# Reading a nanobody interface, side chain by side chain

The target was a bacterial rubrerythrin diiron-binding domain-containing protein.

Target sequence: MAQDISCMIDALKDAVQMEIDGQEFYQQAAARAQTPGTREIFAYLAKSEAYHIQKIREIYQSLGKDPKWSETMCKFDQPHHEPNVFAKALNSEAMGQGTADDLKALKMGMEMEEQSVAYYNKLAREAGTPMERRFFLSLVNEERGHYLALLDYHNYLSDPVDWFYISEMSHVDGA

Starting nanobody, numbered sequentially rather than by an antibody scheme: DVQLQASGGGSVQAGGSLRLSCVASQNLSDNYKVGWYRQVPGSQRERVALIFRDFIAYAGSVEGRFTISRDNAKNSIYLQMNNLKPEDSAVYYCRAMLSDIYWGQGTQVTVSS

Here is the predicted structure of the unmutated complex.
Amino acid sequence: MAQDISCMIDALKDAVQMEIDGQEFYQQAAARAQTPGTREIFAYLAKSEAYHIQKIREIYQSLGKDPKWSETMCKFDQPHHEPNVFAKALNSEAMGQGTADDLKALKMGMEMEEQSVAYYNKLAREAGTPMERRFFLSLVNEERGHYLALLDYHNYLSDPVDWFYISEMSHVDGA
Amino acid sequence: DVQLQASGGGSVQAGGSLRLSCVASQNLSDNYKVGWYRQVPGSQRERVALIFRDFIAYAGSVEGRFTISRDNAKNSIYLQMNNLKPEDSAVYYCRAMLSDIYWGQGTQVTVSS
């Protein structure tokens, strides 16, 4: 009947380490960013990882005292990326060599987020309760949001003219 | 599954050096995030060093003294530990991550004053 809380706590500790590694990556990437938009995206993602760290720690500490999930522990108030960052980036002085370094860092971030999505999907599939599964699926959603923000900005930085046409056309598809 | 085998631990006096090695059962491409962690009894495992392509991070307590490296041709991850201090005494674990997290068995490092 009772859930094995020690296995869940170990998984949450591993998740915290993954989030810390991601936070440090985004902090270093923000410090090295060549364009203001790239810096703003990385700074935002570093803060998002810090919030994830806080939430996961609160949950594993709470589960150590009372092994029941609560609705408030599983809520995230996390907006997606800041759309106006792209508007500011349109006036960026980015050059080819500078944008090449930013594109590399954005792609590395996308790969790290893919790894996080896969990991949290695995934890969601292995969850022993609906509340546990809901929490891990919330993290999947958060990390997919990070991935999509990085992808969108990577596409913009690669070809801003084409990105504008694709972005405007996305609201008129016939599918 | 990736299996990791850590080795190179032992006893050393303060100021000494050790080199930890971790061999993977398969080729770890540059896509893997790899690192070294350590744990003393009663504490949480802490990250000592992480390497992911040109991104490297160290715990503040070991920066300047420890160096992580990898050799993909040998499926190996290394931690060179110099100027060892008694507070570095711990069980050291290697870790690799791609879609899942893989841990090696620990190797004990003991630094005597």

All structures and effects on binding were computed, not measured, each verdict reflecting how a structure prediction model rated the interface.

## CDR2 and the flanking loops

F55W, in the binder's CDR2, came out far ahead of the starting design in the prediction. Phe55 had rested against the target's Glu24, Phe25 and Gln28. Tryptophan stayed against Glu24 and Phe25 and formed a hydrogen bond to Gln28, while the binder's Phe52 gained contact with the target's Glu111. A ring with a hydrogen-bond donor probably suited this partly aromatic, partly polar stretch of helix. The mutant became the running best.

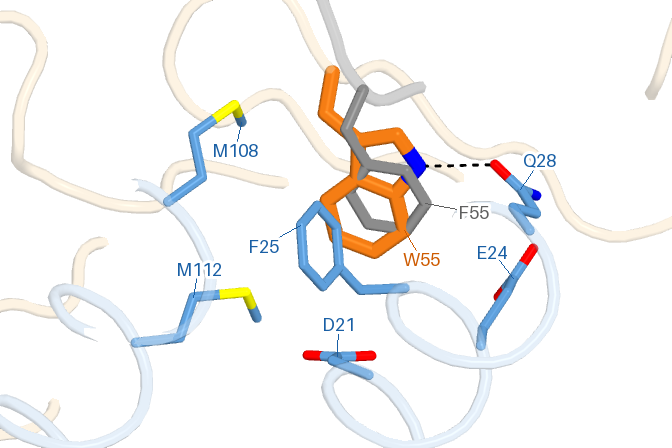
F55W near the target's Glu24, Phe25 and Gln28, with the old side chain in gray, the new one in orange and target residues in blue. Only one of the repeated predictions is pictured each time, with dashes for its possible hydrogen bonds; only those that persist from model to model count as bonds in the text.

With N31R/L50A/I101E, predicted affinity decreased sharply. In the running best, Asn31 of CDR1 made a backbone hydrogen bond to the target's Gln115, Leu50 of CDR2 touched the target's Asp21, and Ile101 of CDR3 lay against the target's Asp14 and Tyr119. The mutant could not be placed reliably, so its contacts were unknown. A glutamate near Asp14 may have been repelled, but any of the replacements could have contributed.

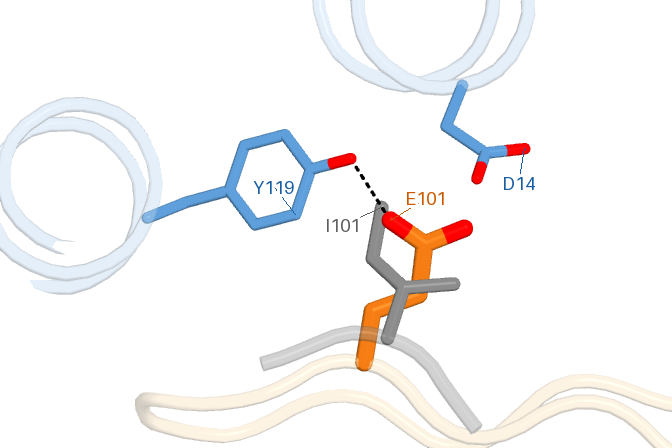
I101E beside the target's Asp14 and Tyr119.

F52Y/Y58I, both in CDR2, was less likely to bind than the running best, by the model. Tyr52 preserved the old ring's packing against the target's Met108 and Met112 and hydrogen-bonded to Glu111. The binder's Tyr58 had only grazed the target's Glu24, and isoleucine found no lasting partner. These contacts did not explain the decline.

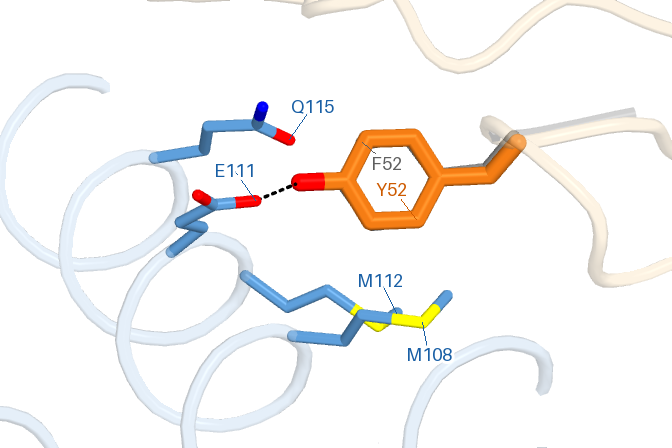
F52Y among the target's Met108, Glu111, Met112 and Gln115.

## CDR3 and the acidic helix

R95G/L98I/I101T was expected to reduce affinity greatly. Glycine removed the salt bridge from the binder's Arg95 to the target's Asp21, and Thr101 lost the packing against the target's Asp14 and Tyr119. Ile98 still met the target's Gln115, as leucine had. Elsewhere, the binder's Lys33 gained a hydrogen bond to Gln115, but its Met97 parted from the target's Met18 and Gln115. The broad loss of CDR3 contacts was the likely cause.

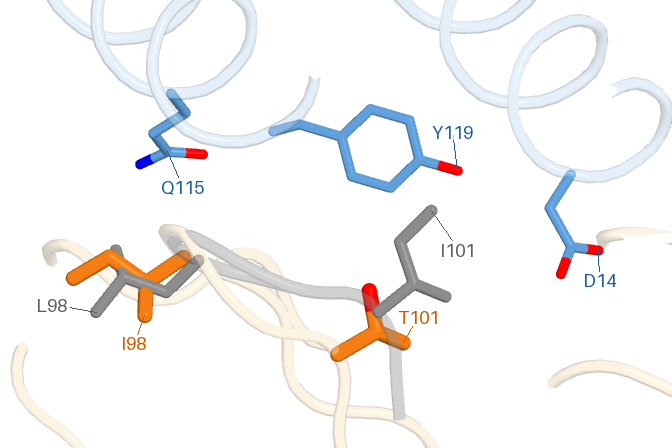
I101T and L98I with the target's Asp14, Gln115 and Tyr119.

## CDR2 and CDR3 around the target's methionines

R53G/W55F/M97A fell far behind in the prediction, and no trustworthy complex emerged. The binder's Arg53 had leaned on the target's Met108 and formed a salt bridge with Glu111, while its Met97 had touched the target's Met18 and Gln115. Glycine and alanine were probably too short to fill those roles. W55F also undid the earlier favorable replacement, removing the ring's ability to hydrogen-bond to the target's Gln28.

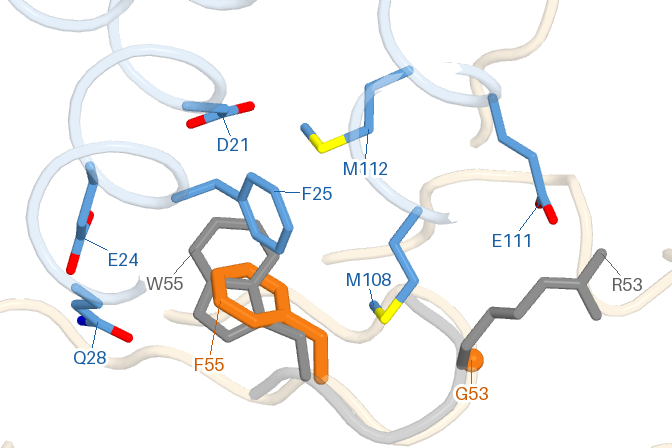
W55F and R53G, laid onto the earlier design's pose, near the target's Phe25, Gln28, Met108 and Glu111.

By the model, W55F/Y58H/L98A was much less likely to bind. Phe55 lay against the target's Glu24, Phe25 and Gln28 without the hydrogen bond, His58 had no stable contact, and Ala98 scarcely reached the target's Gln115. The binder's Phe52 lost the target's Glu111, although its Lys33 gained a hydrogen bond to Gln115. Given the effect of F55W alone, reversing it could have accounted for much of the drop.

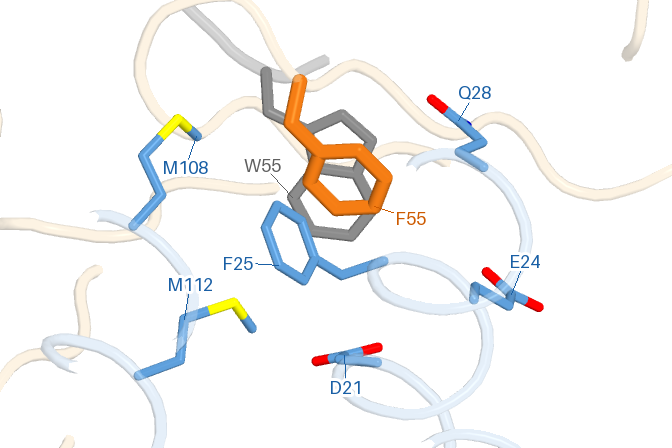
W55F beside the target's Glu24, Phe25 and Gln28.

F52R/R53Q/S99E brought a large decrease in predicted affinity, with no dependable pose to inspect. Arginine put a charge where the binder's Phe52 had covered the target's Met108 and Met112, and Gln53 lacked the charge for a salt bridge to the target's Glu111. In CDR3, glutamate replaced a serine that had brushed the target's Ala118 and Tyr119. Burying a charge against methionines is costly, which made F52R a plausible but unproven cause.

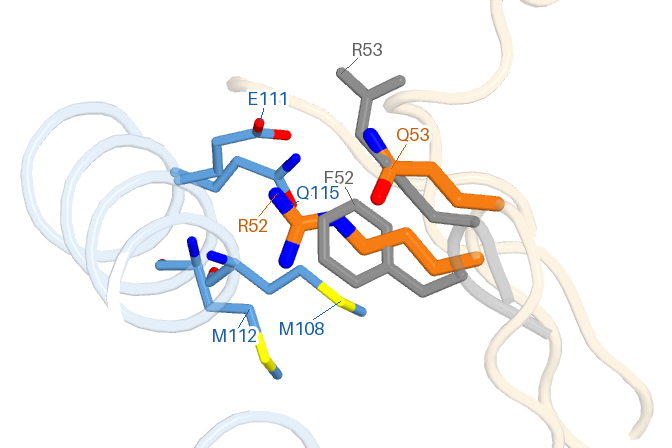
F52R and R53Q, overlaid on the earlier design's pose, with the target's Met108, Glu111 and Met112.

The prediction placed F52W/R53G behind the running best. Trp52 still covered the target's Met108 and Met112 and reached Phe25, but no longer met Glu111. Gly53 gave up arginine's packing and salt bridge alike. Emptying that position may have cost more than was supplied by the larger ring or by a new hydrogen bond from the binder's Lys33 to the target's Gln115.

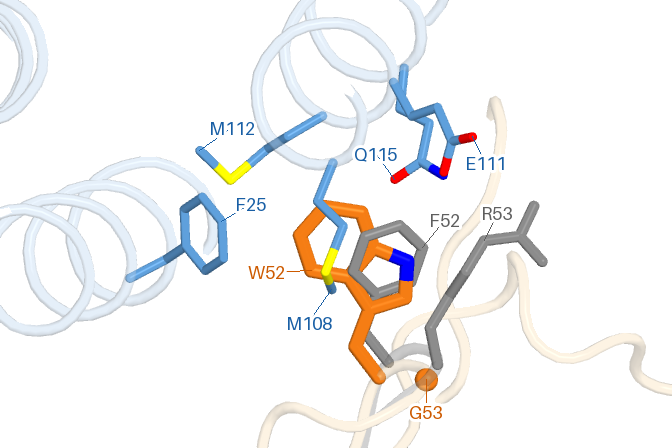
F52W and R53G near the target's Phe25, Met108, Glu111 and Met112.

For R53S/S99I, a large reduction in affinity was expected. Ile99 made fuller contact with the target's Ala118, but Ser53 only skimmed the target's Met108 and lost the salt bridge to Glu111. The binder's Phe52 and Met97 also separated from the target's Glu111 and Gln115, respectively. A short side chain at position 53 again looked unfavorable, though it was not tested alone.

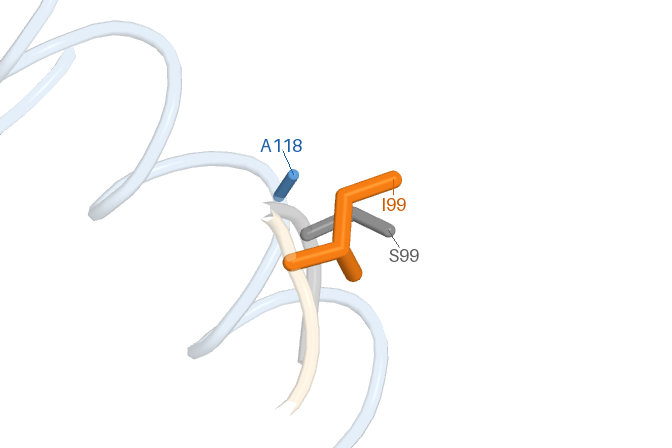
S99I next to the target's Ala118.

Y32W/F52Y/R53F increased predicted affinity and became the running best. Position 32, in CDR1, had no persistent contact before or after. Tyr52 nestled against the target's Phe25, Met108 and Met112 and hydrogen-bonded to the backbone of those methionines, while Phe53 maintained contact with Met108 without a salt bridge. The binder's Asn31 now touched and hydrogen-bonded to the target's Glu111, although its Met97 left the target's Gln115.

Aromatic rings pack well against methionine, so covering Met108 may have mattered more at position 53 than carrying a charge. No replacement could be credited alone, however, and F52Y had come out behind in the prediction when paired with Y58I.

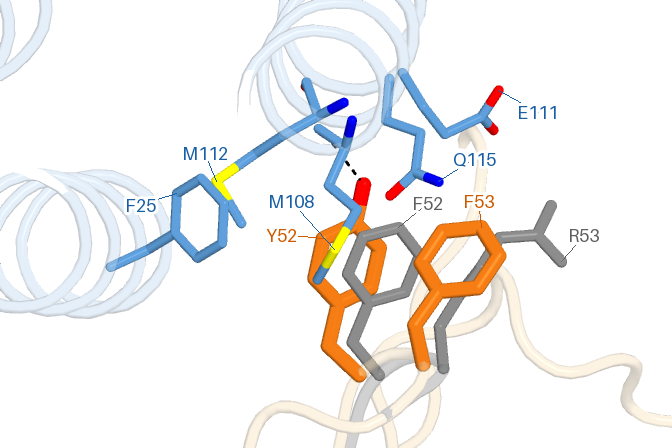
F52Y and R53F with the target's Phe25, Met108, Glu111 and Met112.

## Polar contacts across the loops

L98H left predicted affinity about the same and was not carried forward. Histidine lay against the target's Gln115 as leucine had, while the binder's Asn31 lost its packing against the target's Glu111. This CDR3 position apparently accepted a polar ring as readily as a hydrocarbon side chain.

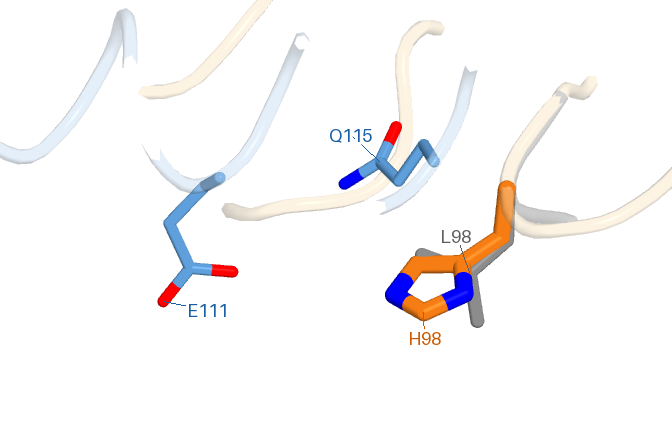
L98H with the target's Glu111 and Gln115.

D54F, in CDR2, came out far behind in the prediction. Asp54 had formed a salt bridge with the target's Lys104, whereas phenylalanine settled against the target's Met108. The bridge from the binder's Arg95 to the target's Asp21 also disappeared. Because this replacement stood alone, it suggested that extra hydrophobic contact was a poor substitute for charge pairing here.

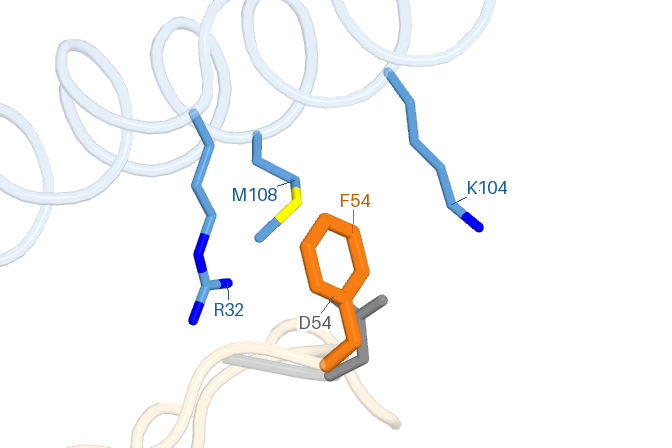
D54F near the target's Arg32, Lys104 and Met108.

The model judged N31L/Y52P/R95N far less likely to bind and found no convincing placement for it. Leucine lacked the amide of Asn31, which had hydrogen-bonded to the target's Glu111. Proline removed the aromatic ring and hydroxyl that had faced the target's Met108 and Met112, and Asn95 could not form a salt bridge with the target's Asp21. With every loop altered, the causes could not be separated.

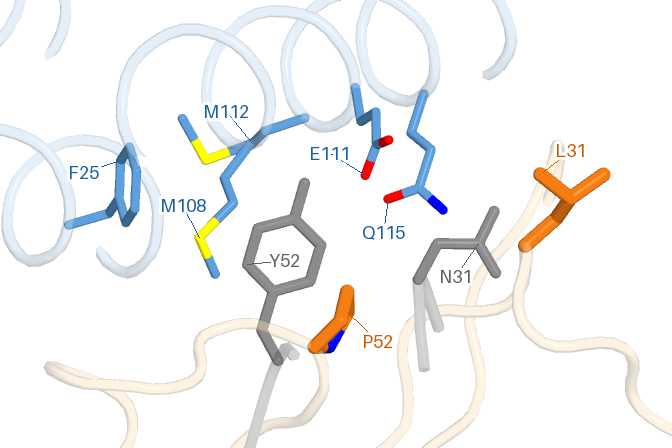
Y52P and N31L with the target's Phe25, Met108, Glu111, Met112 and Gln115.

Predicted affinity decreased steeply with N31S/R95L. Ser31 retained the hydrogen bonds to the target's Glu111 and Gln115 but stopped packing against Glu111, which the binder's Phe53 now touched. Leu95 lost the salt bridge to the target's Asp21 and found no substitute, and the binder's Met97 slipped off the target's Tyr119. Since serine preserved much of asparagine's role, the loss of Arg95 was the likelier cause.

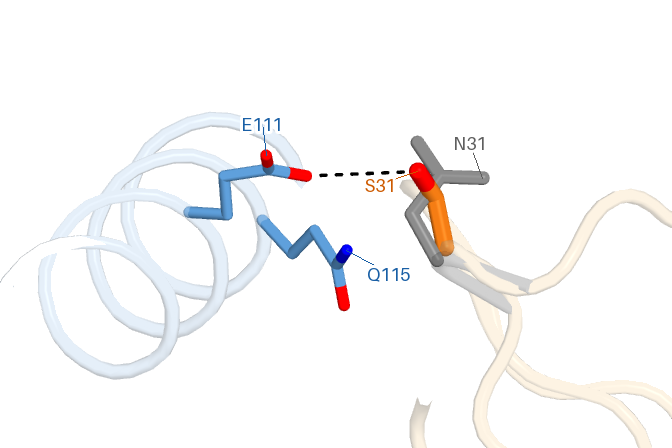
N31S beside the target's Glu111 and Gln115.

## Along the helix bearing the target's Asp14 and Asp21

I101F finished level with the running best in the prediction, so isoleucine stayed. Phenylalanine preserved the CDR3 contacts with the target's Asp14 and Tyr119 and also reached Met18. There seemed to be room for a larger hydrophobic group, but touching more of the target brought no evident advantage.

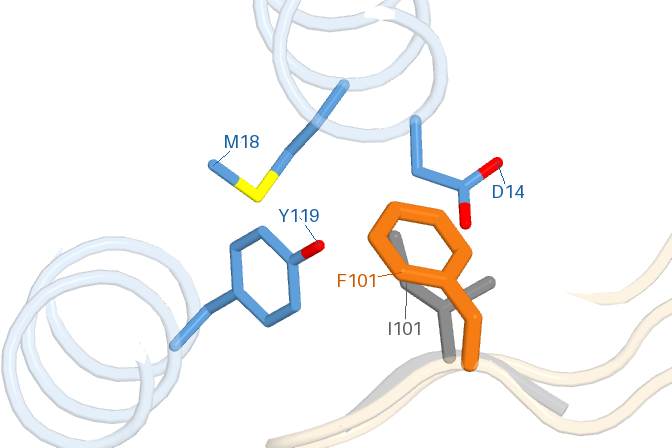
I101F among the target's Asp14, Met18 and Tyr119.

L50H was expected to reduce affinity. Histidine touched the target's Asp21 just as leucine had, and the contacts changed farther along CDR2. The binder's Trp55 lost its packing with the target's Glu24 and its hydrogen bond to Gln28, meeting the target's Ala29, Arg32 and Ala105 instead. The replacement may therefore have acted indirectly, by shifting a well-placed ring.

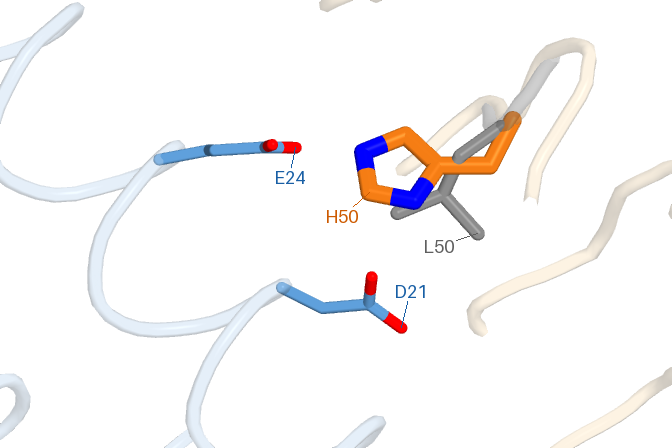
L50H next to the target's Asp21 and Glu24.

## The CDR2 rings and their neighbors

Y52L/D54G made binding much less likely, by the model. Leu52 held only the target's Met112, giving up Phe25, Met108 and the backbone hydrogen bonds. Gly54 lost the salt bridge to the target's Lys104 and merely grazed Met108. The binder's Asn31 also lost its hydrogen bond to the target's Glu111. New contacts from the binder's Phe53 and Met97 to the target's Glu111 and Gln115, respectively, apparently did not compensate.

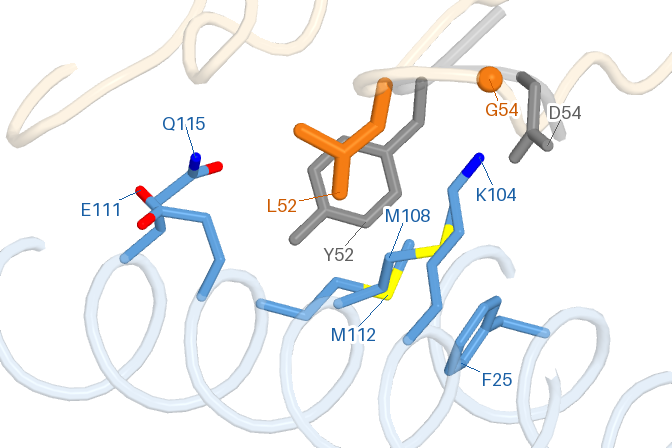
Y52L and D54G with the target's Phe25, Lys104, Met108 and Met112.

K33Q/W55Y came out ahead in the prediction and was carried forward. In CDR1, Lys33 had made only glancing contact with the target's Met18, Met112 and Gln115, whereas glutamine hydrogen-bonded to Gln115. Tyr55 sat against the target's Phe25 and Gln28, left Glu24, and exchanged the hydrogen bond to Gln28 for one to the backbone of Phe25. The binder's Met97 regained Gln115 and lost the target's Tyr119. Better-placed polar groups at either position, or both, could have explained the gain.

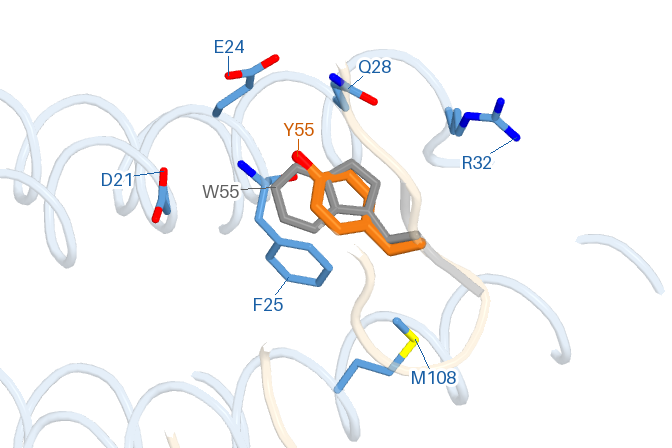
W55Y near the target's Glu24, Phe25 and Gln28.

## The interface as a whole

The best design overall carried Y32W/K33Q/F52Y/R53F/F55Y relative to the start. It came out far ahead of the starting nanobody in the prediction, with a confidently modelled interface.

Final sequence: DVQLQASGGGSVQAGGSLRLSCVASQNLSDNWQVGWYRQVPGSQRERVALIYFDYIAYAGSVEGRFTISRDNAKNSIYLQMNNLKPEDSAVYYCRAMLSDIYWGQGTQVTVSS

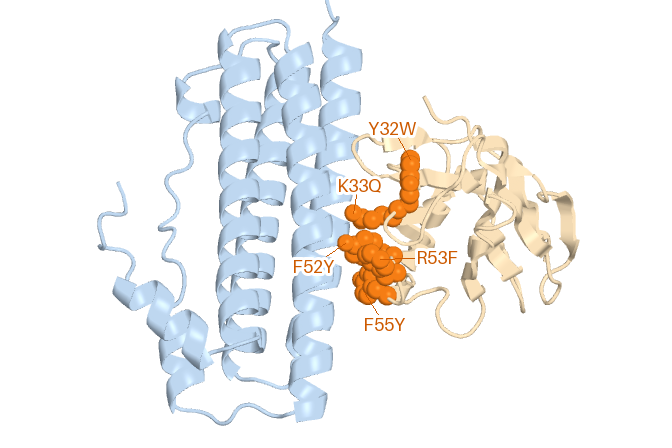
The whole final complex, with the target in pale blue, the binder in pale orange and side chains that differ from the start as orange spheres.

The predictions favored an aromatic CDR2 over the target's Phe25, Met108 and Met112. In the best combination, the binder's Tyr52 joined packing with backbone hydrogen bonds, Phe53 covered Met108, and position 55 held a ring able to donate a hydrogen bond, tyrosine or earlier tryptophan. In CDR1, the neutral polar Asn31 and Gln33 engaged the target's Glu111 and Gln115.

Around these rings, the predictions favored matched charges, especially the binder's Asp54 opposite the target's Lys104 and its Arg95 opposite the target's Asp21. The binder's Met97, Leu98 and Ile101 supplied CDR3 packing, with histidine tolerated at 98 and phenylalanine at 101. Its framework residues Tyr37, Arg47 and Trp103 made polar contacts with the acidic helix, and its Asp100 paired with the target's Lys122, but none of these was varied.

The changes to avoid, by the model, were phenylalanine at binder positions 54 or 55 and histidine at 50. On the weaker evidence of combined replacements, the predictions also disfavored losing Arg95, placing a non-aromatic residue at 52, and using small side chains at 53, 97, 98 or 101.